# Fitting a Nanobody to a Halobacterial Output Domain

Our target is a halobacterial output domain-containing protein from Halalkalicoccus, or possibly one domain of it. The site spans helices and neighboring loops, where many acidic side chains accompany a small hydrophobic patch.

Here is the target: MNANSPPDLIHRVEYDDREDLAFTVIDAVARASGLPHAEIGPLNDVLDPEALCDLFGPRADGQRRTGGTVSFGFEGYQVTIDAVEREVLVYG

And here is the starting nanobody: QLQLVESGGGLVQAGGSLRLSCTASGSIAYAGWFRQGPGKEREFVAYINARSGSTYYADSVKGRFTISRDNAKNTLYLQMNSLKSEDTAVYYCAASRSRYSAYYVWGKGTRVTVSS

Co-folded model of the target and the binder:
């Protein structure tokens, strides 16, 4: 028996440099939860949304890129940002 | 206290275009458009971070609607092209007093009716 079954992927969305990544997280969680966007709590309680955007966004000089993955709890979900695939993933 | 006033709604034929405006009584930082169609819950349409200019759109309007802002006038716009009957709704402007917060200040709404 596998007592540590992986959490279910509830919602996945691709992101690009023209879209606000912090709001992409808000939207992904709204879709996963079925709650209206206006009722999703402030991301600021979990992390700095501007720092998130800076970490995964393009730099002005275009030279420094960060690959990788960041995961955090938000609204009772596990949210993962995958810089390689450029996706926001919400797990139940 | 911040106040928001929408304008620009009206009756338009399917395939047509309309531009909505939202004028704020003061500076706004994070703002968006929402809409409520007949017999439906209010739904997200478009978002803009007024500081960075970055945006986000609901899937149903991507490629047809454009949100923009004029900082000097404390005004948001929603350019709506290729309108469909399902875009019929009361459109509301909303602004957040804190970054990505659930605390929105709402306008009274402006009605858009799209006829075939």
């Amino acid at each position: 028996m596998n007592a540590n079954s992986p959490p279910d992927l509830i919602h996945r969305v691709e992101y690009d440099d023209r879209e606000d990544l912090a709001f992409t997280v808000i939207d992904a969680v709204a879709r996963a939860s079925g709650l209206p966007h206006a009722e999703i709590g402030p991301l600021n309680d979990v992390l700095d949304p501007e720092a998130l955007c800076d970490l995964f966004g393009p730099r002005a000089d275009g030279q420094r890129r960060t690959g990788g993955t960041v995961s955090f709890g938000f609204e009772g979900y596990q949210v993962t940002i995958d810089a390689v695939e450029r996706e926001v993933l919400v797990y139940g | 206290q911040l106040q928001l006033v929408e304008s620009g709604g009206g009756l338009v034929q399917a395939g047509g275009s309309l531009r909505l405006s939202c004028t704020a009584s003061g500076s706004i930082a994070y703002a968006g458009w929402f809409r409520q169609g007949p017999g439906k819950e209010r739904e997200f349409v478009a978002y803009i971070n007024a500081r960075s200019g970055s945006t986000y759109y609901a899937d149903s309007v991507k490629g047809r609607f454009t949100i923009s802002r004029d900082n000097a006038k404390n005004t948001l716009y929603l350019q709506m092209n290729s309108l469909k009957s399902e875009d019929t709704a009361v459109y509301y402007c909303a602004a957040s007093r804190s970054r990505y917060s659930a605390y929105y200040v709402w306008g009274k709404g402006t009605r858009v009716t799209v006829s075939s």

Numbering runs sequentially along each chain, without an antibody scheme, and residues belong to the binder unless I assign them to the target. Every structure and binding outcome here is computed, and none is measured.

At the outset, F44, Y47, Y56 and Y100 gather around target F23, while Y104 and W106 rest against target A38. Salt bridges reach target E19, R31 and E50. We compare each mutant with the parent sequence, meaning the best design so far.

## 1. A102G/Y104F

A102G/Y104F is a far poorer predicted binder, so we keep the starting sequence. There, A102 grazes target A38 and I40, and Y104 lies against target A38. The mutant gives up only a methyl and a hydroxyl, yet cannot be placed reliably. The contacts don't explain so large an effect.

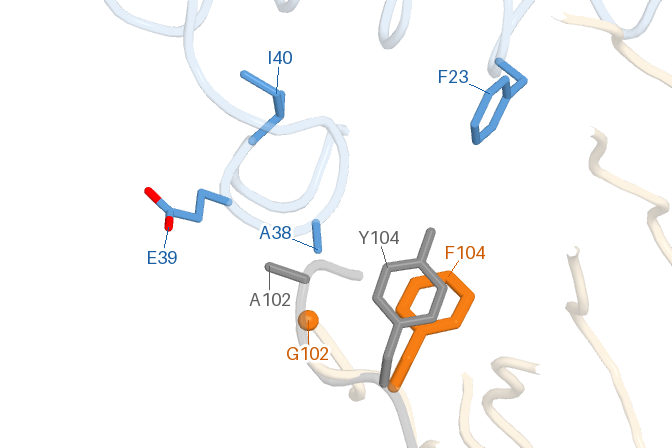
A102G/Y104F is laid onto the parent pose near target F23, A38 and I40, with old side chains gray, new ones orange and target residues blue. In every panel, a dashed line is a polar contact in that particular model; the description keeps to bonds found in a majority of the models.

## 2. Y47N/Y100M/A102R

With Y47N/Y100M/A102R, computed binding goes down sharply. Both tyrosines contact target D20 and F23 in the parent sequence, and Y100 hydrogen-bonds to that aspartate. The mutant has no convincing binding arrangement. Losing two rings is a plausible cause, though the bulky arginine may contribute.

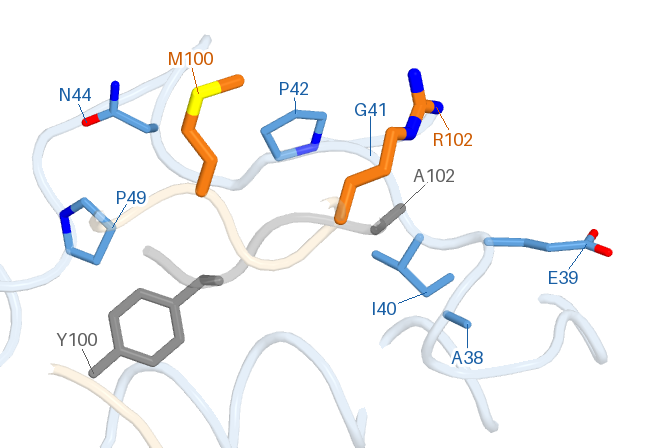
Y100M and A102R are shown with target A38, I40, P42 and P49.

## 3. Y47F/T55R/Y100S

Y47F/T55R/Y100S is predicted to destabilize the complex greatly, leaving its geometry uncertain. Phenylalanine keeps a ring at 47, and arginine could in principle keep T55's backbone bond to target D20. Serine, however, is probably too short to replace Y100 against target A22, F23 and P49.

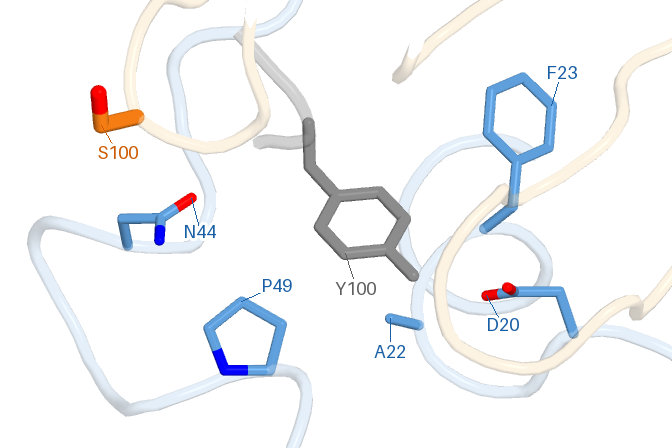
Y100S is overlaid on the parent pose beside target D20, A22, F23 and P49.

## 4. S54D/Y100E/S101I

S54D/Y100E/S101I is computed to be highly unfavorable, with no dependable placement. S54 and Y100 both hydrogen-bond to target D20, while S101 just brushes target P42. Putting two carboxylates beside an aspartate probably exchanges attraction for repulsion.

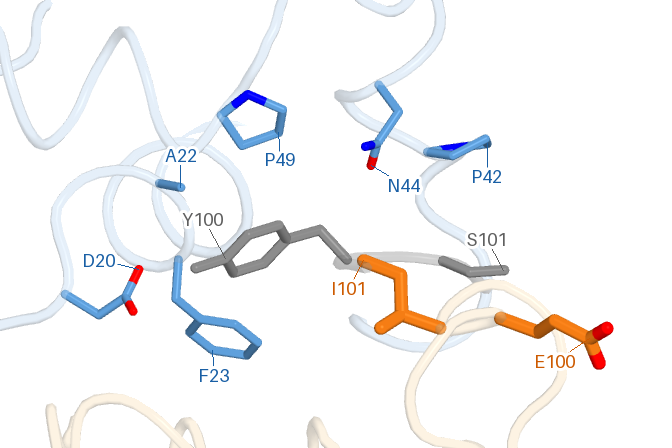
Y100E and S101I are superimposed on the parent pose near target D20, F23 and P42.

## 5. R99P

R99P is a better predicted binder, and becomes the parent sequence. Arginine's salt bridge to target E50 disappears, and proline only skims target N44, but N49 gains a hydrogen bond to target E50. Proline restricts the backbone, so it may hold the loop in a useful shape. A salt bridge can evidently be worth giving up.

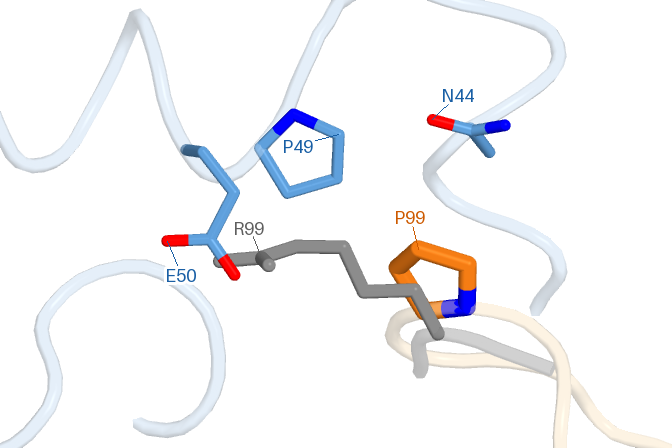
R99P appears with target N44, P49 and E50.

## 6. N49S/Y104F

Computed binding falls steeply with N49S/Y104F, and no trustworthy complex emerges. Serine may be too short to keep N49's bond to target E50, and the ring beside target A38 loses its hydroxyl. Y104F again accompanies a large loss, but is not tested alone.

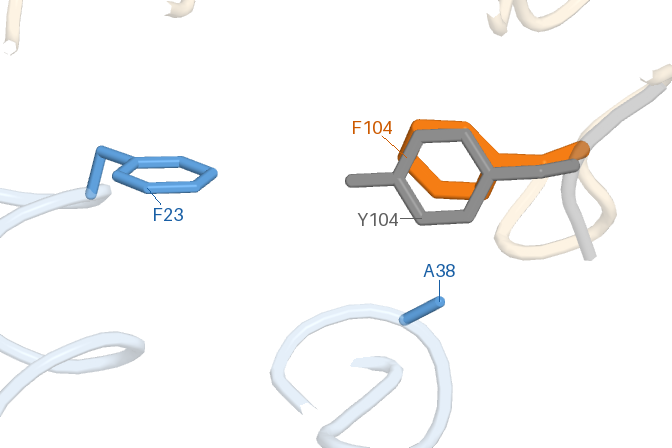
Y104F is laid onto the parent pose beside target F23 and A38.

## 7. Y47E/T55W/Y56V

Y47E/T55W/Y56V gives a much poorer predicted binder that cannot be positioned with confidence. Y56 normally spans target E19, F23, T24 and D27, hydrogen-bonding to the last. Valine has neither that reach nor a hydroxyl. Glutamate at 47 may also repel target D20, the backbone partner of T55.

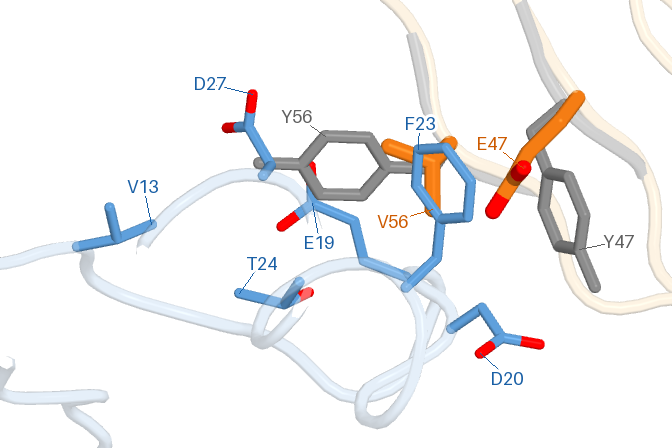
Y56V and Y47E are overlaid on the parent pose near target E19, D20, F23 and D27.

## 8. S54I/S101D/A102M

S54I/S101D/A102M is predicted to destabilize the complex severely, and its new contacts are uncertain. Isoleucine cannot reproduce S54's hydrogen bond to target D20. Meanwhile, 101 gains a charge near target I40 and P42, and 102 gains bulk beside target E39. Any of these could matter.

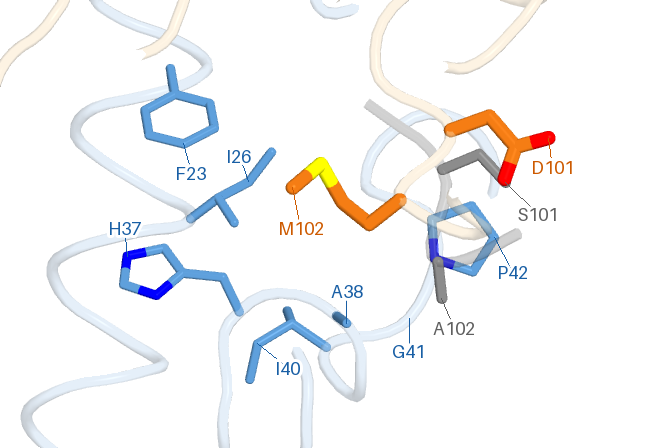
A102M and S101D are shown with target A38, I40, G41 and P42.

## 9. S54N/A102G

S54N/A102G leaves computed binding essentially unchanged, so the parent sequence stays. N54 lies along target R18, E19 and D20 without serine's hydrogen bond, while N49 gains one to target D20. Glycine loses alanine's contact with target E39. The gains and losses may simply cancel.

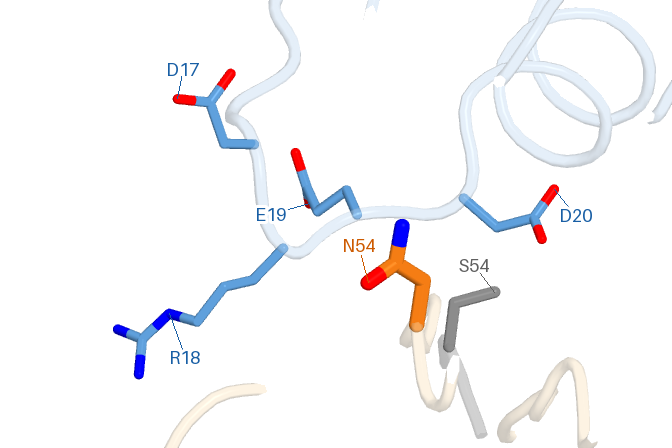
S54N appears beside target D17, R18, E19 and D20.

## 10. S98R/A102G

With S98R/A102G, computed binding goes up, and we carry both forward. S98 has no stable target contact, whereas R98 reaches target P42 and brings positive charge toward an acidic protein. G102 trades alanine's contact with target E39 for a backbone hydrogen bond to target I40. Glycine makes no such bond in the previous mutant, so its role seems to depend on its neighbors.

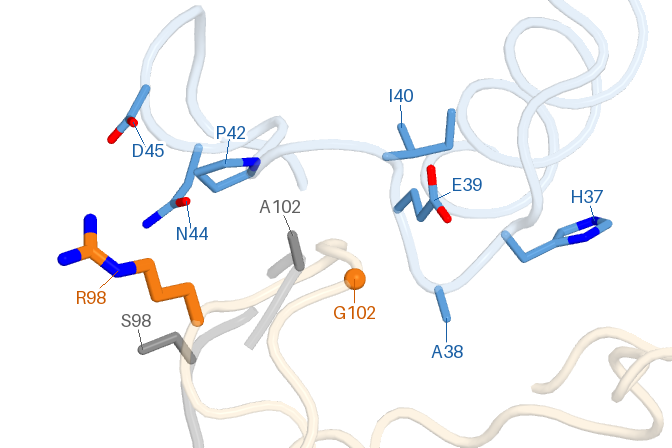
A102G and S98R are shown with target E39, I40, P42 and D45.

## 11. Y100V/S101H

Y100V/S101H is computed to be strongly unfavorable. Valine still touches target A22, F23 and I26, but loses Y100's hydrogen bond to target D20, backbone bond to target L43 and contact with target P49. Histidine keeps serine's contact with target P42, while W106 leaves target A38. This suggests that position 100 needs more than hydrophobicity.

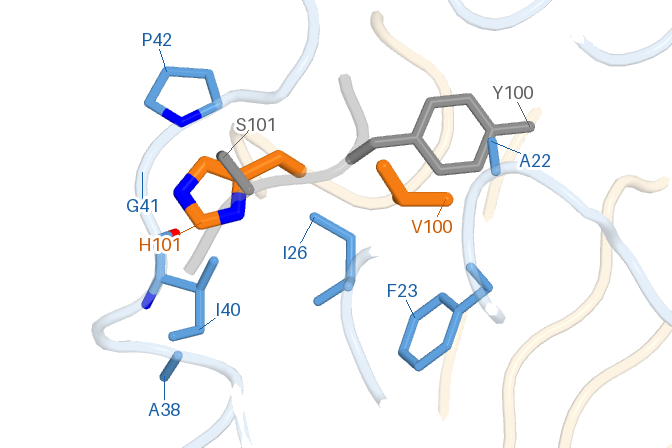
Y100V/S101H appears with target A22, F23, I26 and P42.

## 12. S54R/S96N/R97L

S54R/S96N/R97L is predicted to stabilize the complex, and all three mutations enter the parent sequence. R54 exchanges serine's hydrogen bond to target D20 for one to the backbone of target D17, and extends along target R18, E19 and D20. A long, positive side chain plausibly suits this acidic loop. Positions 96 and 97 make no lasting target contact before or after, but could help indirectly.

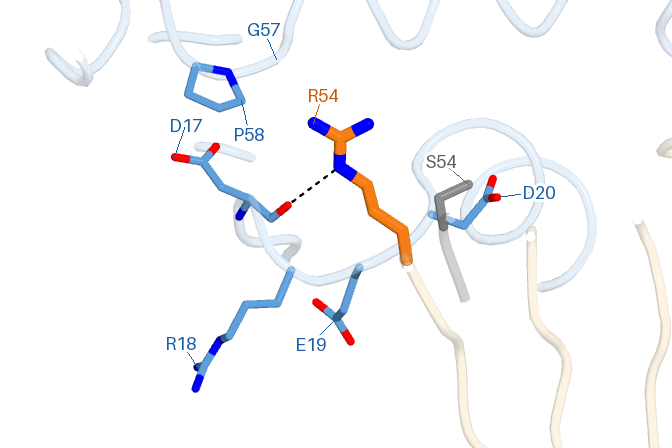
S54R is shown with target D17 through D20, G57 and P58.

## 13. Y47H/R54Y/Y56F

Y47H/R54Y/Y56F is a poorer predicted binder. H47 keeps contact with target F23 and gains a hydrogen bond to target D20. However, Y54 loses the bond to target D17, and F56 loses both the bond to target D27 and contact with target E19. Hydrogen bonds from Y30 and T55 also disappear, and new packing by Y30 and Y103 apparently fails to compensate.

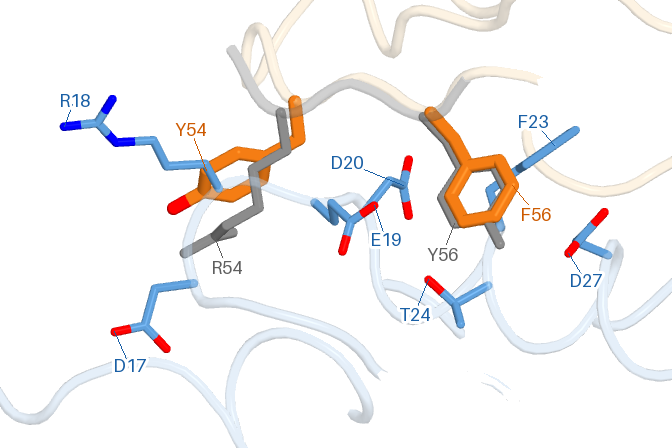
Y56F and R54Y appear with target D17, E19, F23 and D27.

## 14. Y56D

Y56D alone sends computed binding far down, with no credible pose remaining. A broad ring that covers target F23 and bonds to target D27 becomes a short carboxylate near several acids. Lost packing and charge repulsion are both likely, and here we can assign the effect to one position.

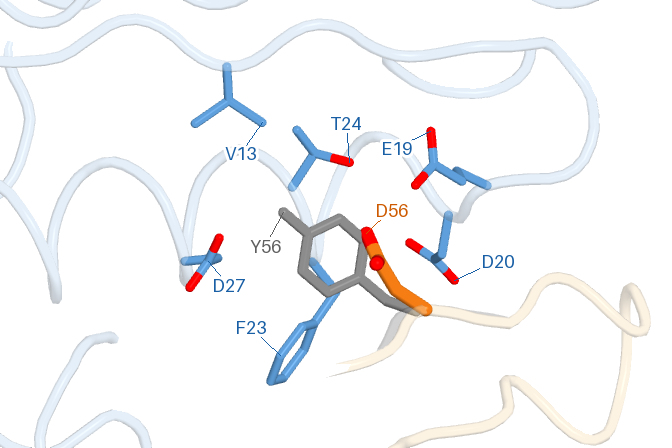
Y56D is superimposed on the parent pose near target E19, F23, T24 and D27.

## 15. Y30K/T55H

For Y30K/T55H, the computed result is very unfavorable. K30 replaces a hydrogen bond to target E50 with a salt bridge, and H55 keeps its backbone bonds to target R18 and D20 while adding packing against the arginine. Those contacts don't explain the decline. Elsewhere, F34 and W106 both lose target A38, hinting at a shift in the binder's seating.

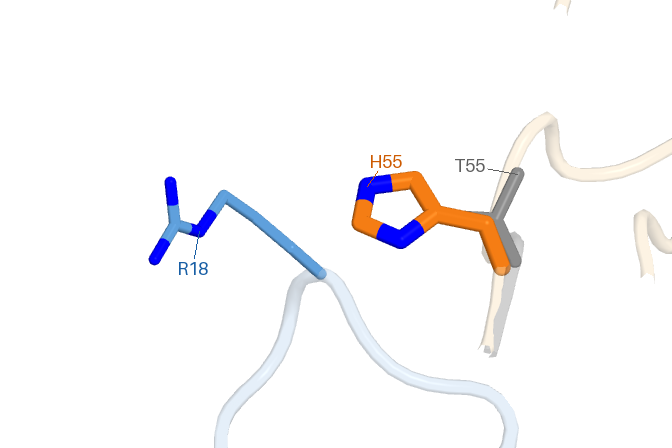
T55H is shown beside target R18.

## 16. R54I/Y56F/S101P

R54I/Y56F/S101P is a far poorer predicted binder, whose placement is unresolved. It removes the groups through which R54 and Y56 hydrogen-bond to target D17 and D27. Proline may also distort the loop where S101 meets target P42.

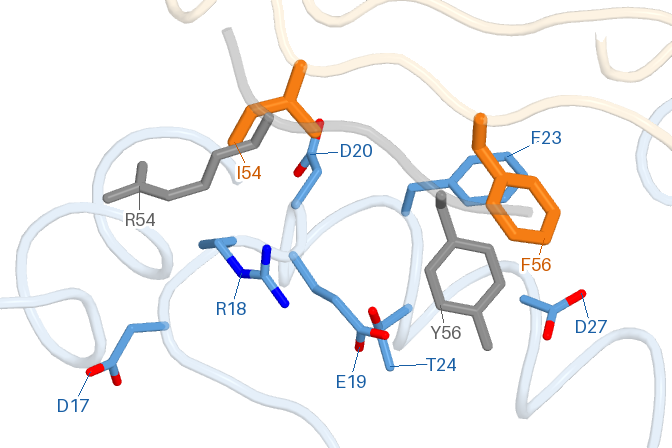
Y56F and R54I appear with target D17, D20, F23 and D27.

## 17. S101F/G102M/Y104F

Computed binding drops a long way with S101F/G102M/Y104F. F101 still meets target P42, and F104 still meets target A38. M102 contacts target G41, whereas glycine by now only grazes target A38 and I40. F34 loses target A38, so the bulkier loop may disturb nearby packing, though the contacts give no clear answer.

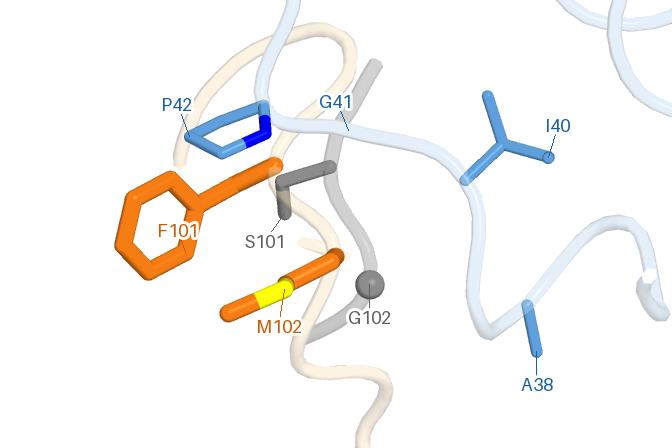
G102M and S101F are shown with target A38, I40, G41 and P42.

## 18. Y30A

Y30A is computed to be roughly neutral, and is not kept. The hydrogen bond to target E50 vanishes, but R54 leaves target D17, R18 and E19 to form salt bridges with target D20 and E50 and touch target C53. The flexible arginine may make up for the missing tyrosine.

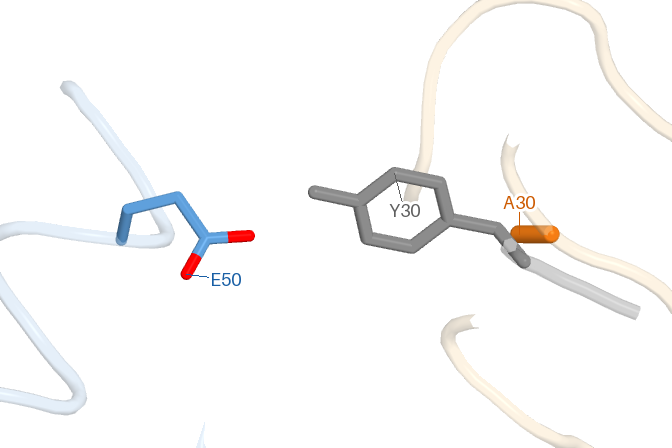
Y30A appears beside target E50.

## 19. Y104L

Y104L is predicted to destabilize the complex, so the parent sequence stands. Leucine still contacts target A38, but F34 no longer does. Y100 also loses its packing against target D20 and F23, although Y47 picks up the aspartate. Tyrosine at 104 may therefore help position the other rings.

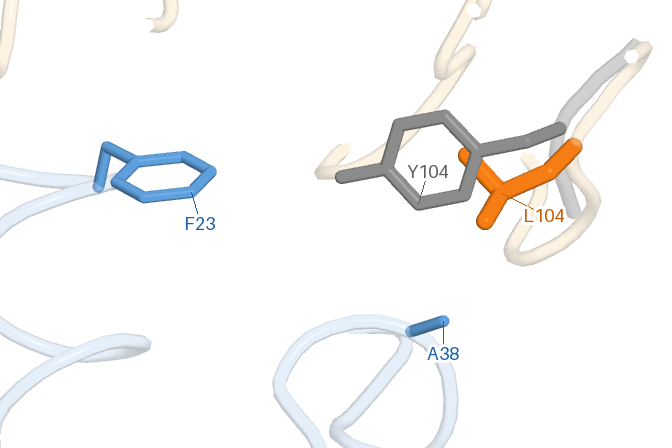
Y104L is shown with target F23 and A38.

## What this target wants

The best design carries S54R/S96N/R97L/S98R/R99P/A102G. It is a far better predicted binder than the start, with a confidently modeled interface.

Here is its sequence: QLQLVESGGGLVQAGGSLRLSCTASGSIAYAGWFRQGPGKEREFVAYINARSGRTYYADSVKGRFTISRDNAKNTLYLQMNSLKSEDTAVYYCAANLRPYSGYYVWGKGTRVTVSS

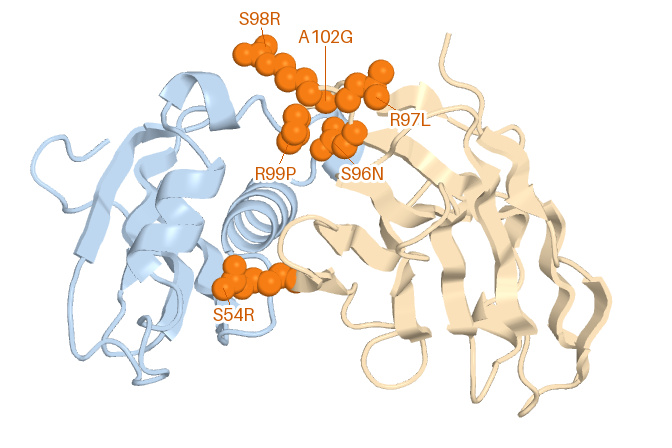
The whole final complex shows the target in pale blue and the binder in pale orange, with side chains that differ from the start as orange spheres.

The predictions favor an aromatic core of F44, Y47, Y56 and Y100 around target F23. Tyrosine seems especially apt at 56 and 100, combining broad packing with hydrogen bonds to target D27 and D20. A second group, F34, Y104 and W106, covers target A38, and every mutant that replaces Y104 is a poorer predicted binder.

Around these rings, the models favor polar partners: arginine at 54 along the target's acidic loop, backbone bonds from T55, hydrogen bonds to target E50 from N49 and the replaceable Y30, and salt bridges from D59 and K62 to target R31 and E19. In the binder's long loop, they favor proline at 99, and arginine at 98 together with glycine at 102.

The predictions argue against shrinking the central tyrosines, placing acids opposite the target's acids, and adding bulk at 101 and 102, although most of that evidence comes from combined mutations.